The surface this binder covers is mostly loop, on a DUF2470 domain-containing protein from Planctomycetia. It mixes exposed phenylalanines and prolines with several glutamates and some arginine. Our minibinder, 76 residues long, meets it with its second and third helices.

Here is the target: MKLETPDGRLFTLDVDGYEFPDEELGPTEDNPADEFESGRFLIVSHTFCNSDGEWRASGPTMTTSELQRLAEWLESIRDSNVSQSGVYFTERDLEFTVDDSGSILRVHVFRDFLPSWIGSADAVTIDFPIACVQFDRVIESLRLQLTQFPGRPPIQDATEQTDEREPE

And here is the starting design: MGKLTEKEKKTIEESIELIEKYKGKKLNVKDFETEDKIKFLNNKLYRVSVTTDDEEIKEEALELMRLLVNIVKSHQ

Folding the sequences together gives this model.
């Protein structure tokens, strides 16, 4: 995924893989991790550029399901059907928002993803005019990465209908 | 013993504080801010449980995760 402007503002999102590719995932009596998608995080690489400089960060930015929600949210903006002002992640290093006018896509950078040259500031933002965003290419990039790194196992048991699987 | 980073120690401390705050209490079903903090802490504790080679630290992290999950599951 790439966001850019003619004046050189930049944000990239490239999934490198699963944070814990070898861990057993799924419900077990001894594993409390399944409730909050613990262990389902992706390692994601980013490049950022604003007027003050360019920097890179990598880490467990989001789960597979959070990446899916980002793609869906970007689709809602493309289609002028925005139901939410932003996408928020459990790890809190990154957020995406759209302003009240729906004209600016804002990337918020926090905590471990802040540039090393940042002083006492708690956040950095990078603004992308909606007119500069190539939504179809961005969404296609996220969808391809979701195909390469699907959920393990699928996380949707709590959302099934009353006639879902056979319960005991 | 001294295998915990300062960030990991803070995660454990914040988890204990939150568990004590909601001891014998119900989380409001619309308190999304607290639920998100619980998820954040739970994920940090999971990373401790997977990466530590100290069995006592691993068991503490897993127990704290169970207690945090119970706060969210018991909200009414």
């Amino acid at each position: 995924m790439k966001l850019e402007t003619p004046d050189g503002r930049l944000f990239t999102l490239d999934v490198d893989g699963y944070e814990f590719p070898d861990e057993e995932l799924g419900p077990t009596e001894d594993n409390p991790a399944d409730e909050f998608e613990s262990g389902r995080f992706l390692i994601v690489s980013h490049t950022f550029c604003n007027s003050d400089g360019e920097w890179r960060a990598s880490g467990p930015t989001m789960t597979t399901s959070e990446l899916q929600r980002l793609a869906e949210w970007l689709e809602s903006i493309r289609d002028s059907n925005v139901s939410q002002s932003g996408v928020y992640f459990t790890e809190r290093d990154l957020e995406f928002t759209v302003d009240d006018s729906g004209s600016i896509l804002r990337v918020h950078v926090f905590r471990d993803f802040l540039p090393s040259w940042i002083g006492s500031a708690d956040a950095v933002t990078i603004d992308f005019p909606i007119a500069c965003v190539q939504f179809d290419r961005v969404i296609e990039s996220l969808r391809l990465q979701l195909t390469q790194f699907p959920g393990r196992p699928p996380i949707q048991d709590a959302t099934e209908q009353t006639d879902e699987r056979e319960p005991e | 013993m001294g295998k915990l980073t300062e960030k990991e120690k803070k995660t454990i401390e914040e988890s204990i504080e939150l568990i004590e705050k909601y001891k014998g209490k119900k989380l409001n079903v619309k308190d999304f801010e607290t639920e998100d903090k619980i998820k954040f802490l739970n994920n940090k504790l999971y990373r401790v449980s997977v990466t530590t080679d100290d069995e006592e630290i691993k068991e503490e992290a897993l127990e704290l995760m169970r207690l945090l999950v119970n706060i969210v599951k018991s909200h009414q």

Every structure and effect we discuss is computed, with the predicted interface as the basis for comparison, and nothing is measured. A script picks the substitutions, always in the binder, and each variant is compared with the baseline, the best design so far.

## Variant 1: R66W

We begin on helix 3, where R66 rests against target P32. With R66W, predicted affinity is essentially unchanged. The tryptophan spreads across target E29, D30, N31 and P32, so covering more surface does not automatically help.

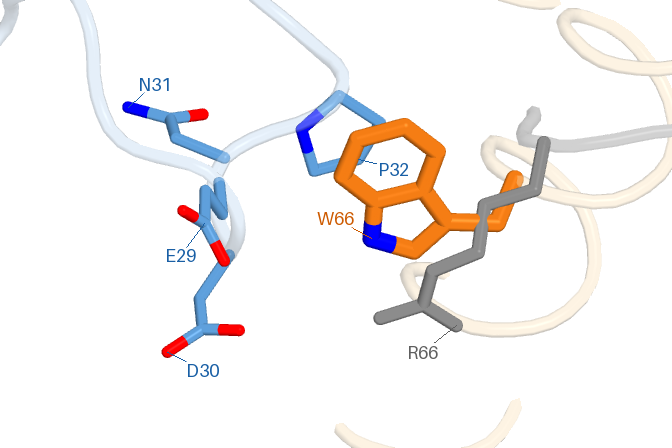
R66W beside target E29, D30, N31 and P32, with the old side chain gray, the new one orange and target residues blue. Dashes in these pictures mark polar contacts in a single prediction; the text counts only contacts that most of the models share.

## Variant 2: R66K+V72A

This pair changes R66, on target P32, and V72, on target F36. The prediction comes out about level. Both new side chains only graze those partners, while binder N42 gains a hydrogen bond to the P32 backbone. Neither original contact seems essential.

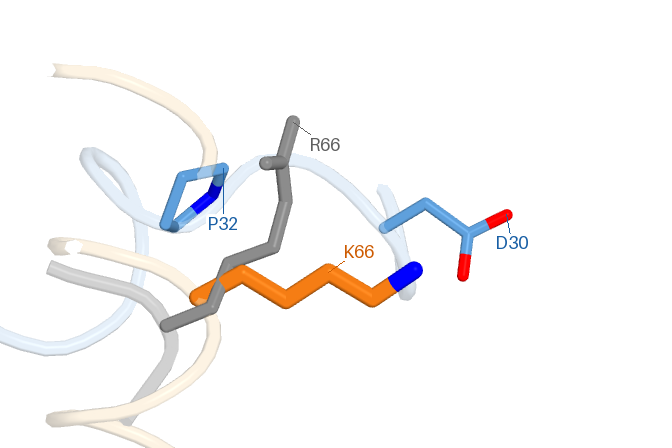
R66K with target D30 and P32.

## Variant 3: K39P

K39, on helix 2, lies against target F36. K39P leaves predicted binding much as it was. Proline can strain a helix, but here it keeps the F36 contact, suggesting that the lysine's charge matters little.

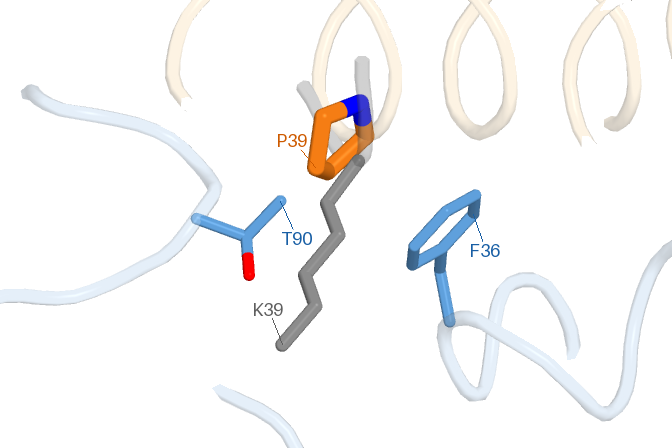
K39P with target F36 and T90.

## Variant 4: Y46S

Y46 sits mid-interface on helix 2, touching target F20, A33, S38 and G39. With Y46S, predicted affinity falls sharply, and the binder can no longer be placed reliably. Serine is probably too small to fill the space the ring occupied.

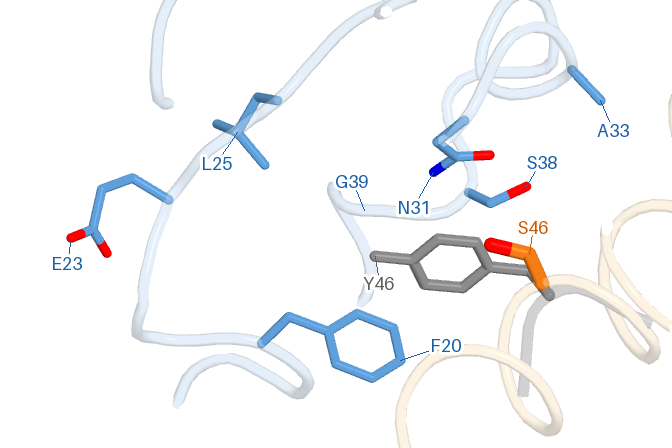
Y46S with target residues including F20, A33, S38 and G39.

## Variant 5: R47F

Next door, R47 contacts target E19, F20 and P60 and forms salt bridges with E19 and E91. R47F comes out behind in the prediction, with no dependable binding position. Phenylalanine offers those glutamates neither charge nor hydrogen bonds, which may explain the loss.

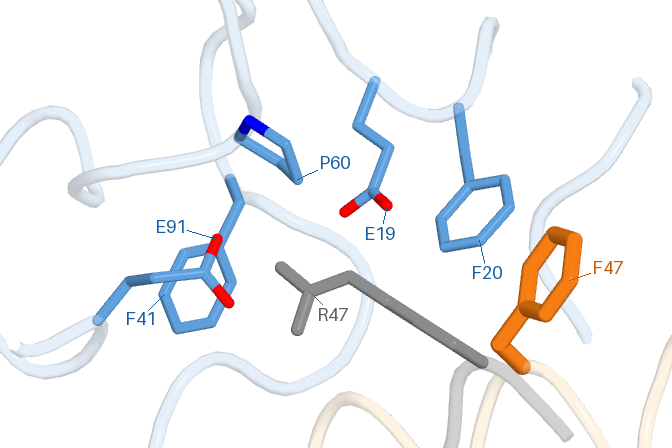
R47F with target E19, F20, F41, P60 and E91.

## Variant 6: N42Q

N42, on helix 2, touches target F36 and hydrogen-bonds to S38. N42Q makes no real difference to predicted affinity. The longer amide keeps F36 but loses the S38 bond, and binder K39 picks up target T90. That bond looks dispensable or easily offset.

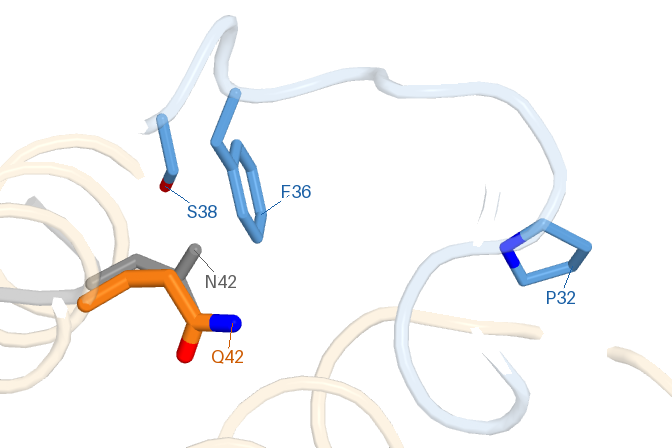
N42Q with target P32, F36 and S38.

## Variant 7: R47H+E60R

Here we replace R47, the partner of target E19 and E91, along with E60 on helix 3, which has no consistent target contact. Predicted binding is weaker, and the binder's placement is uncertain. Histidine, shorter and usually neutral, may leave the glutamates unsatisfied in this baseline, but we cannot separate the substitutions.

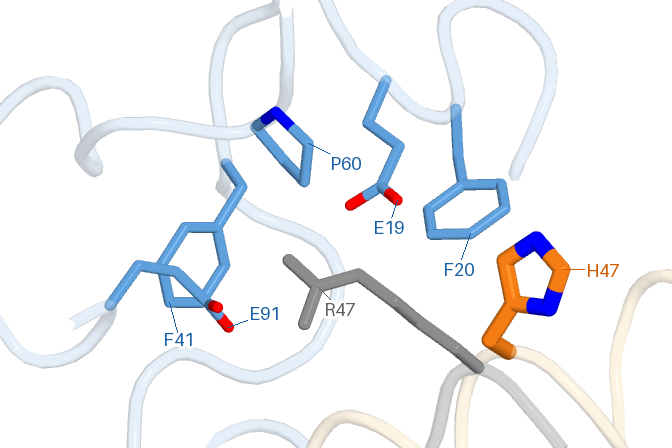
R47H with target E19, F20, F41, P60 and E91.

## Variant 8: F40W

F40, on helix 2, leans on target R111. F40W roughly ties with the baseline in the prediction. The larger ring lies against target R92 instead. Aromatic rings pair well with arginine, so this may be an even trade.

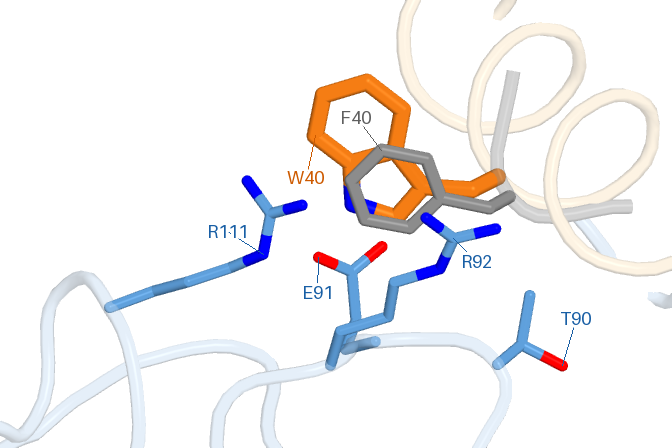
F40W with target T90, E91, R92 and R111.

## Variant 9: R66V

R66V puts a small, branched side chain where arginine meets target P32. Predicted affinity holds steady. Valine still touches P32, and binder K39 gains a hydrogen bond to target T90. Position 66 appears indifferent to size and charge.

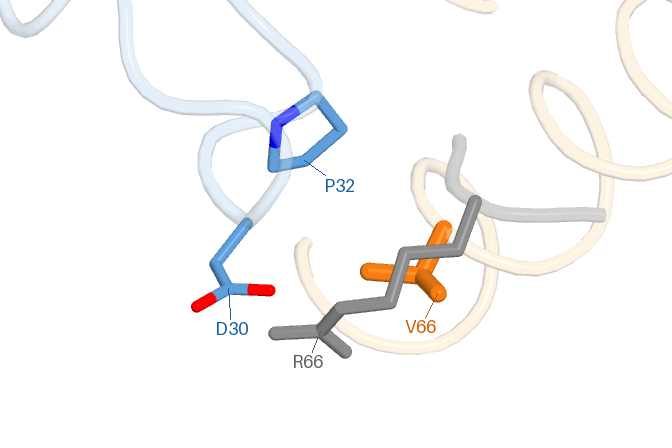
R66V with target D30 and P32.

## Variant 10: R47K+L62E

This variant changes R47, which bridges target E19 and E91, and L62 on helix 3, which just brushes target P32. It comes out behind in the prediction, without a trustworthy arrangement of the complex. Lysine keeps the charge but lacks arginine's broad hydrogen-bonding tip. Adding glutamate near an acidic surface could also be responsible.

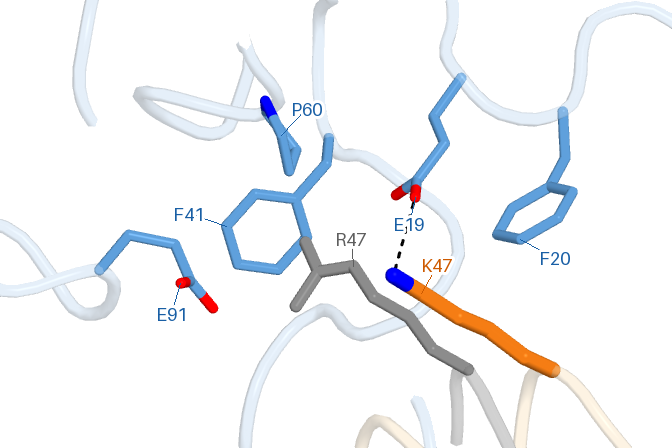
R47K with target E19, F20, F41, P60 and E91.

## Variant 11: F40Y

F40Y adds a hydroxyl to the ring lying on target R111. Predicted binding is about the same. Like tryptophan, tyrosine moves to target R92, again apparently exchanging one arginine for another.

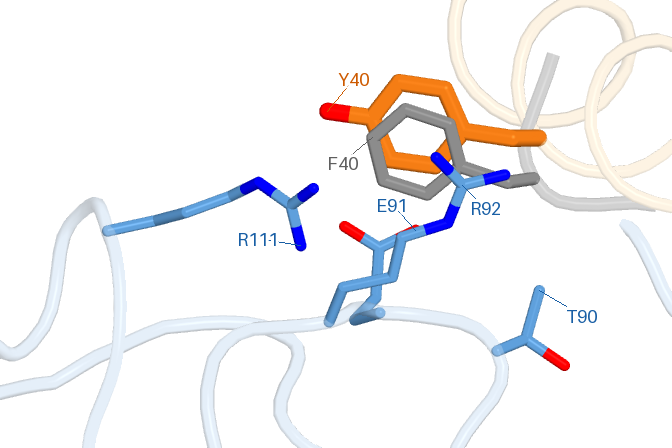
F40Y with target T90, E91, R92 and R111.

## Variant 12: K37Y

K37, on helix 2, only skims target R92. With K37Y, predicted affinity rises, and this becomes the baseline. The tyrosine itself makes no lasting target contact. Elsewhere, binder F32 meets target R92, and binder D36 and N43 hydrogen-bond to target Y88 and T90, respectively, while binder I38 leaves target F36. The benefit seems indirect, perhaps from removing a positive charge near R92 or reseating the helix.

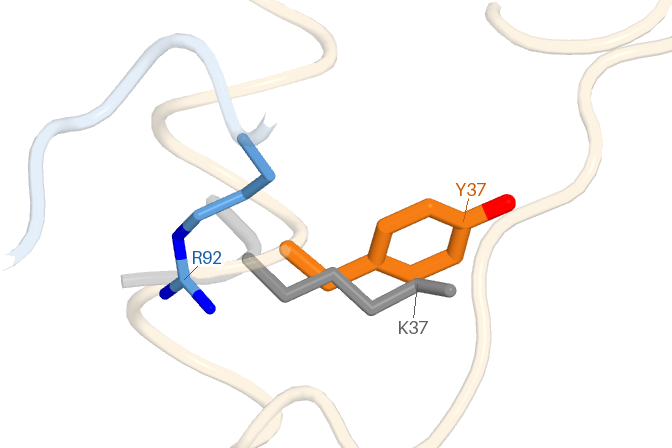
K37Y with target R92.

## Variant 13: K44N

K44, on helix 2, forms a salt bridge with target E91 but also sits near the positive R111. K44N leaves predicted affinity about where it was. Asparagine hardly reaches E91, so losing an attraction and a repulsion together may cancel out.

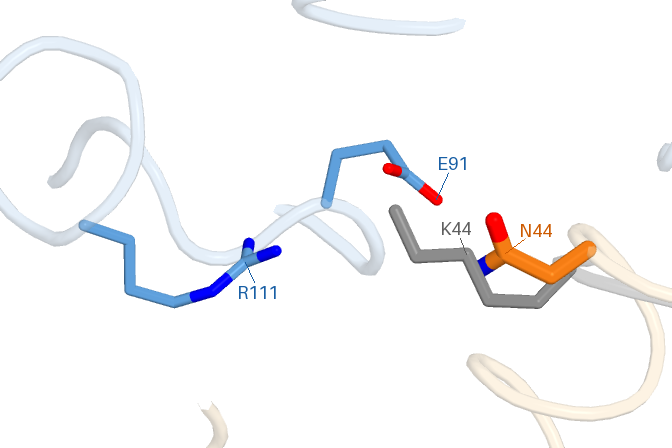
K44N with target E91 and R111.

## Variant 14: R47I

R47I puts a branched hydrocarbon in place of the arginine that touches target F20 and P60 and pairs with E19 and E91. Predicted binding is much weaker, and no reliable complex emerges. The likely problem is that this baseline relies on R47 to satisfy those glutamates, which isoleucine cannot do.

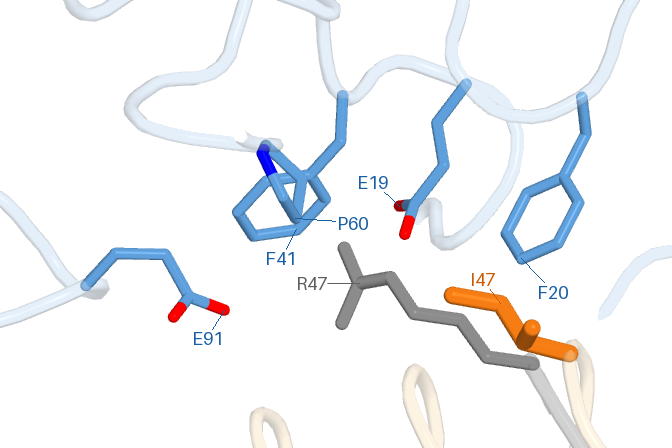
R47I with target E19, F20, F41, P60 and E91.

## Variant 15: K39M+F40L

These neighbours touch different target residues: K39 meets F36, and F40 meets R111. The variant comes out far behind in the prediction. Methionine stays on F36, leucine shifts to target E91, and the contacts gained with K37Y disappear. Since position 39 tolerated proline and position 40 tolerated other rings, losing the ring is the likelier cause, though neither substitution is tested alone.

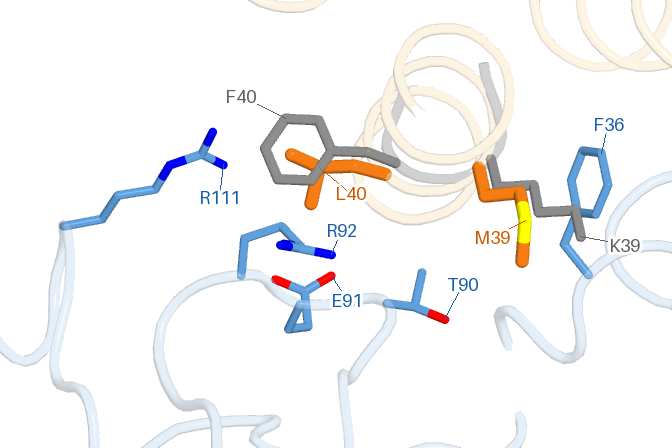
K39M+F40L with target F36, T90, E91, R92 and R111.

## Variant 16: V72N

V72 rests on target F36. With V72N, predicted affinity falls. Asparagine still touches F36, but the binder's hydrogen bonds to target Y88 and T90 are lost. Alanine was tolerated in an earlier pair, so polarity against the ring is a plausible culprit.

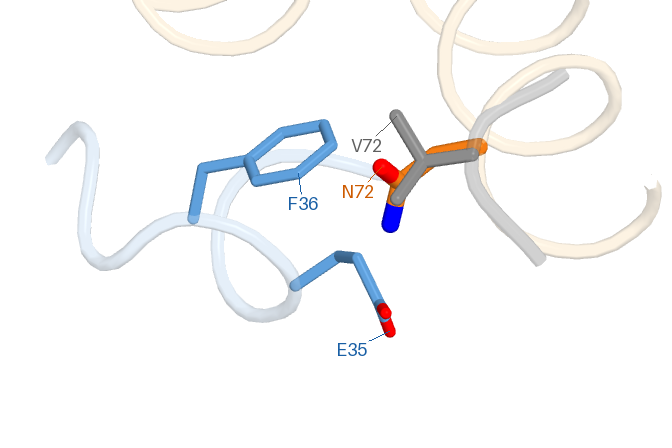
V72N with target E35 and F36.

## Variant 17: N43H

N43, on helix 2, touches target S38 and F41 and hydrogen-bonds to S38 and T90. N43H comes out ahead in the prediction and becomes the baseline. Histidine hydrogen-bonds to target E19 and E91, holds S38 through a backbone hydrogen bond, and fits against F41 and P60. Meanwhile, binder R47 lets go of P60 and E91. A ring that both packs and donates hydrogen bonds seems to suit this spot, taking over part of the arginine's job.

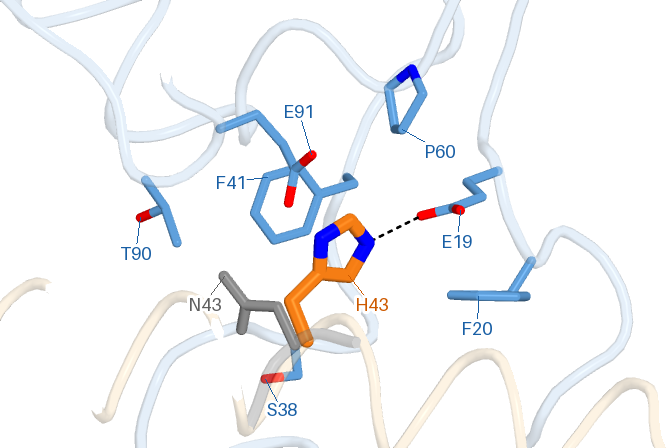
N43H with target E19, F20, S38, F41, P60, T90 and E91.

## Variant 18: N42H+R47H

N42 touches target F36 and hydrogen-bonds to S38, while R47 now touches F20 and keeps its salt bridge to E19. With N42H+R47H, predicted binding is stronger, and we carry both forward. H42 retains the asparagine's contacts and adds target E35. H47 touches only F20, and binder L27 gains a backbone hydrogen bond to target R111. Neither substitution can take the credit alone. R47H may be acceptable now because H43 engages the glutamates, although its earlier appearance also included E60R.

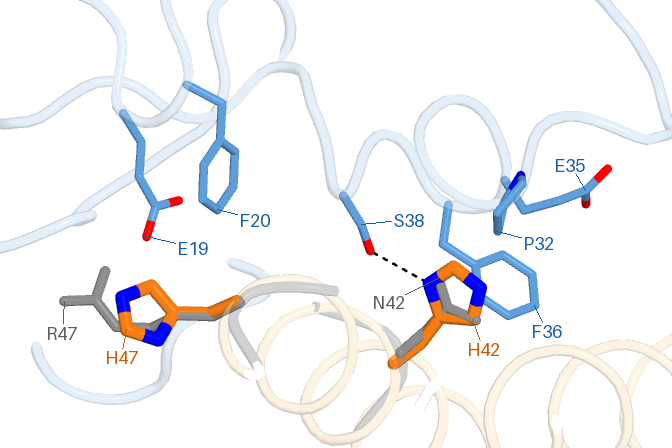
N42H+R47H with target E19, F20, P32, E35, F36 and S38.

## What this target wants

The best design carries K37Y+N42H+N43H+R47H. It comes out far ahead of the start in the prediction, with a confidently modelled interface.

Its sequence is: MGKLTEKEKKTIEESIELIEKYKGKKLNVKDFETEDYIKFLHHKLYHVSVTTDDEEIKEEALELMRLLVNIVKSHQ

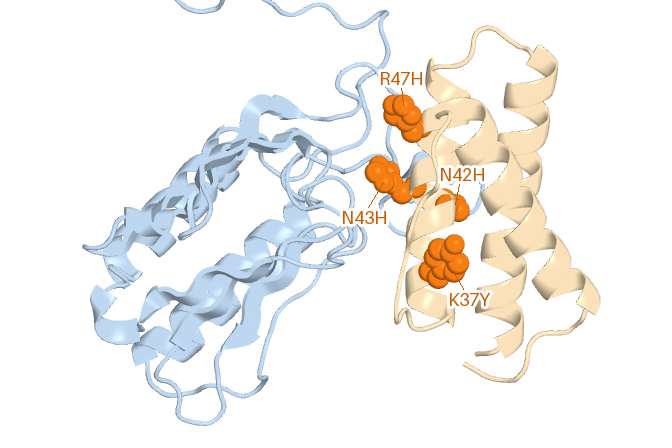
The final complex, with the target pale blue, the binder pale orange and side chains that differ from the start as orange spheres.

The predictions favor an interface carried by helix 2. They favor a large ring at binder position 46, where tyrosine covers target F20, A33, S38 and G39, and an aromatic at 40, beside target R111 or R92. Target E19 and E91 appear to need hydrogen-bond donors, supplied by arginine at 47 or, better, with histidine at 43. With H43 present, histidines at 42 and 47 are favored as a pair. Tyrosine at 37 seems to help indirectly.

On helix 3, the predictions favor keeping position 72 nonpolar against target F36, while 66 accepts varied side chains. They argue against shrinking Y46, probably against losing the ring at 40, and against replacing R47 before another residue is there to engage the glutamates.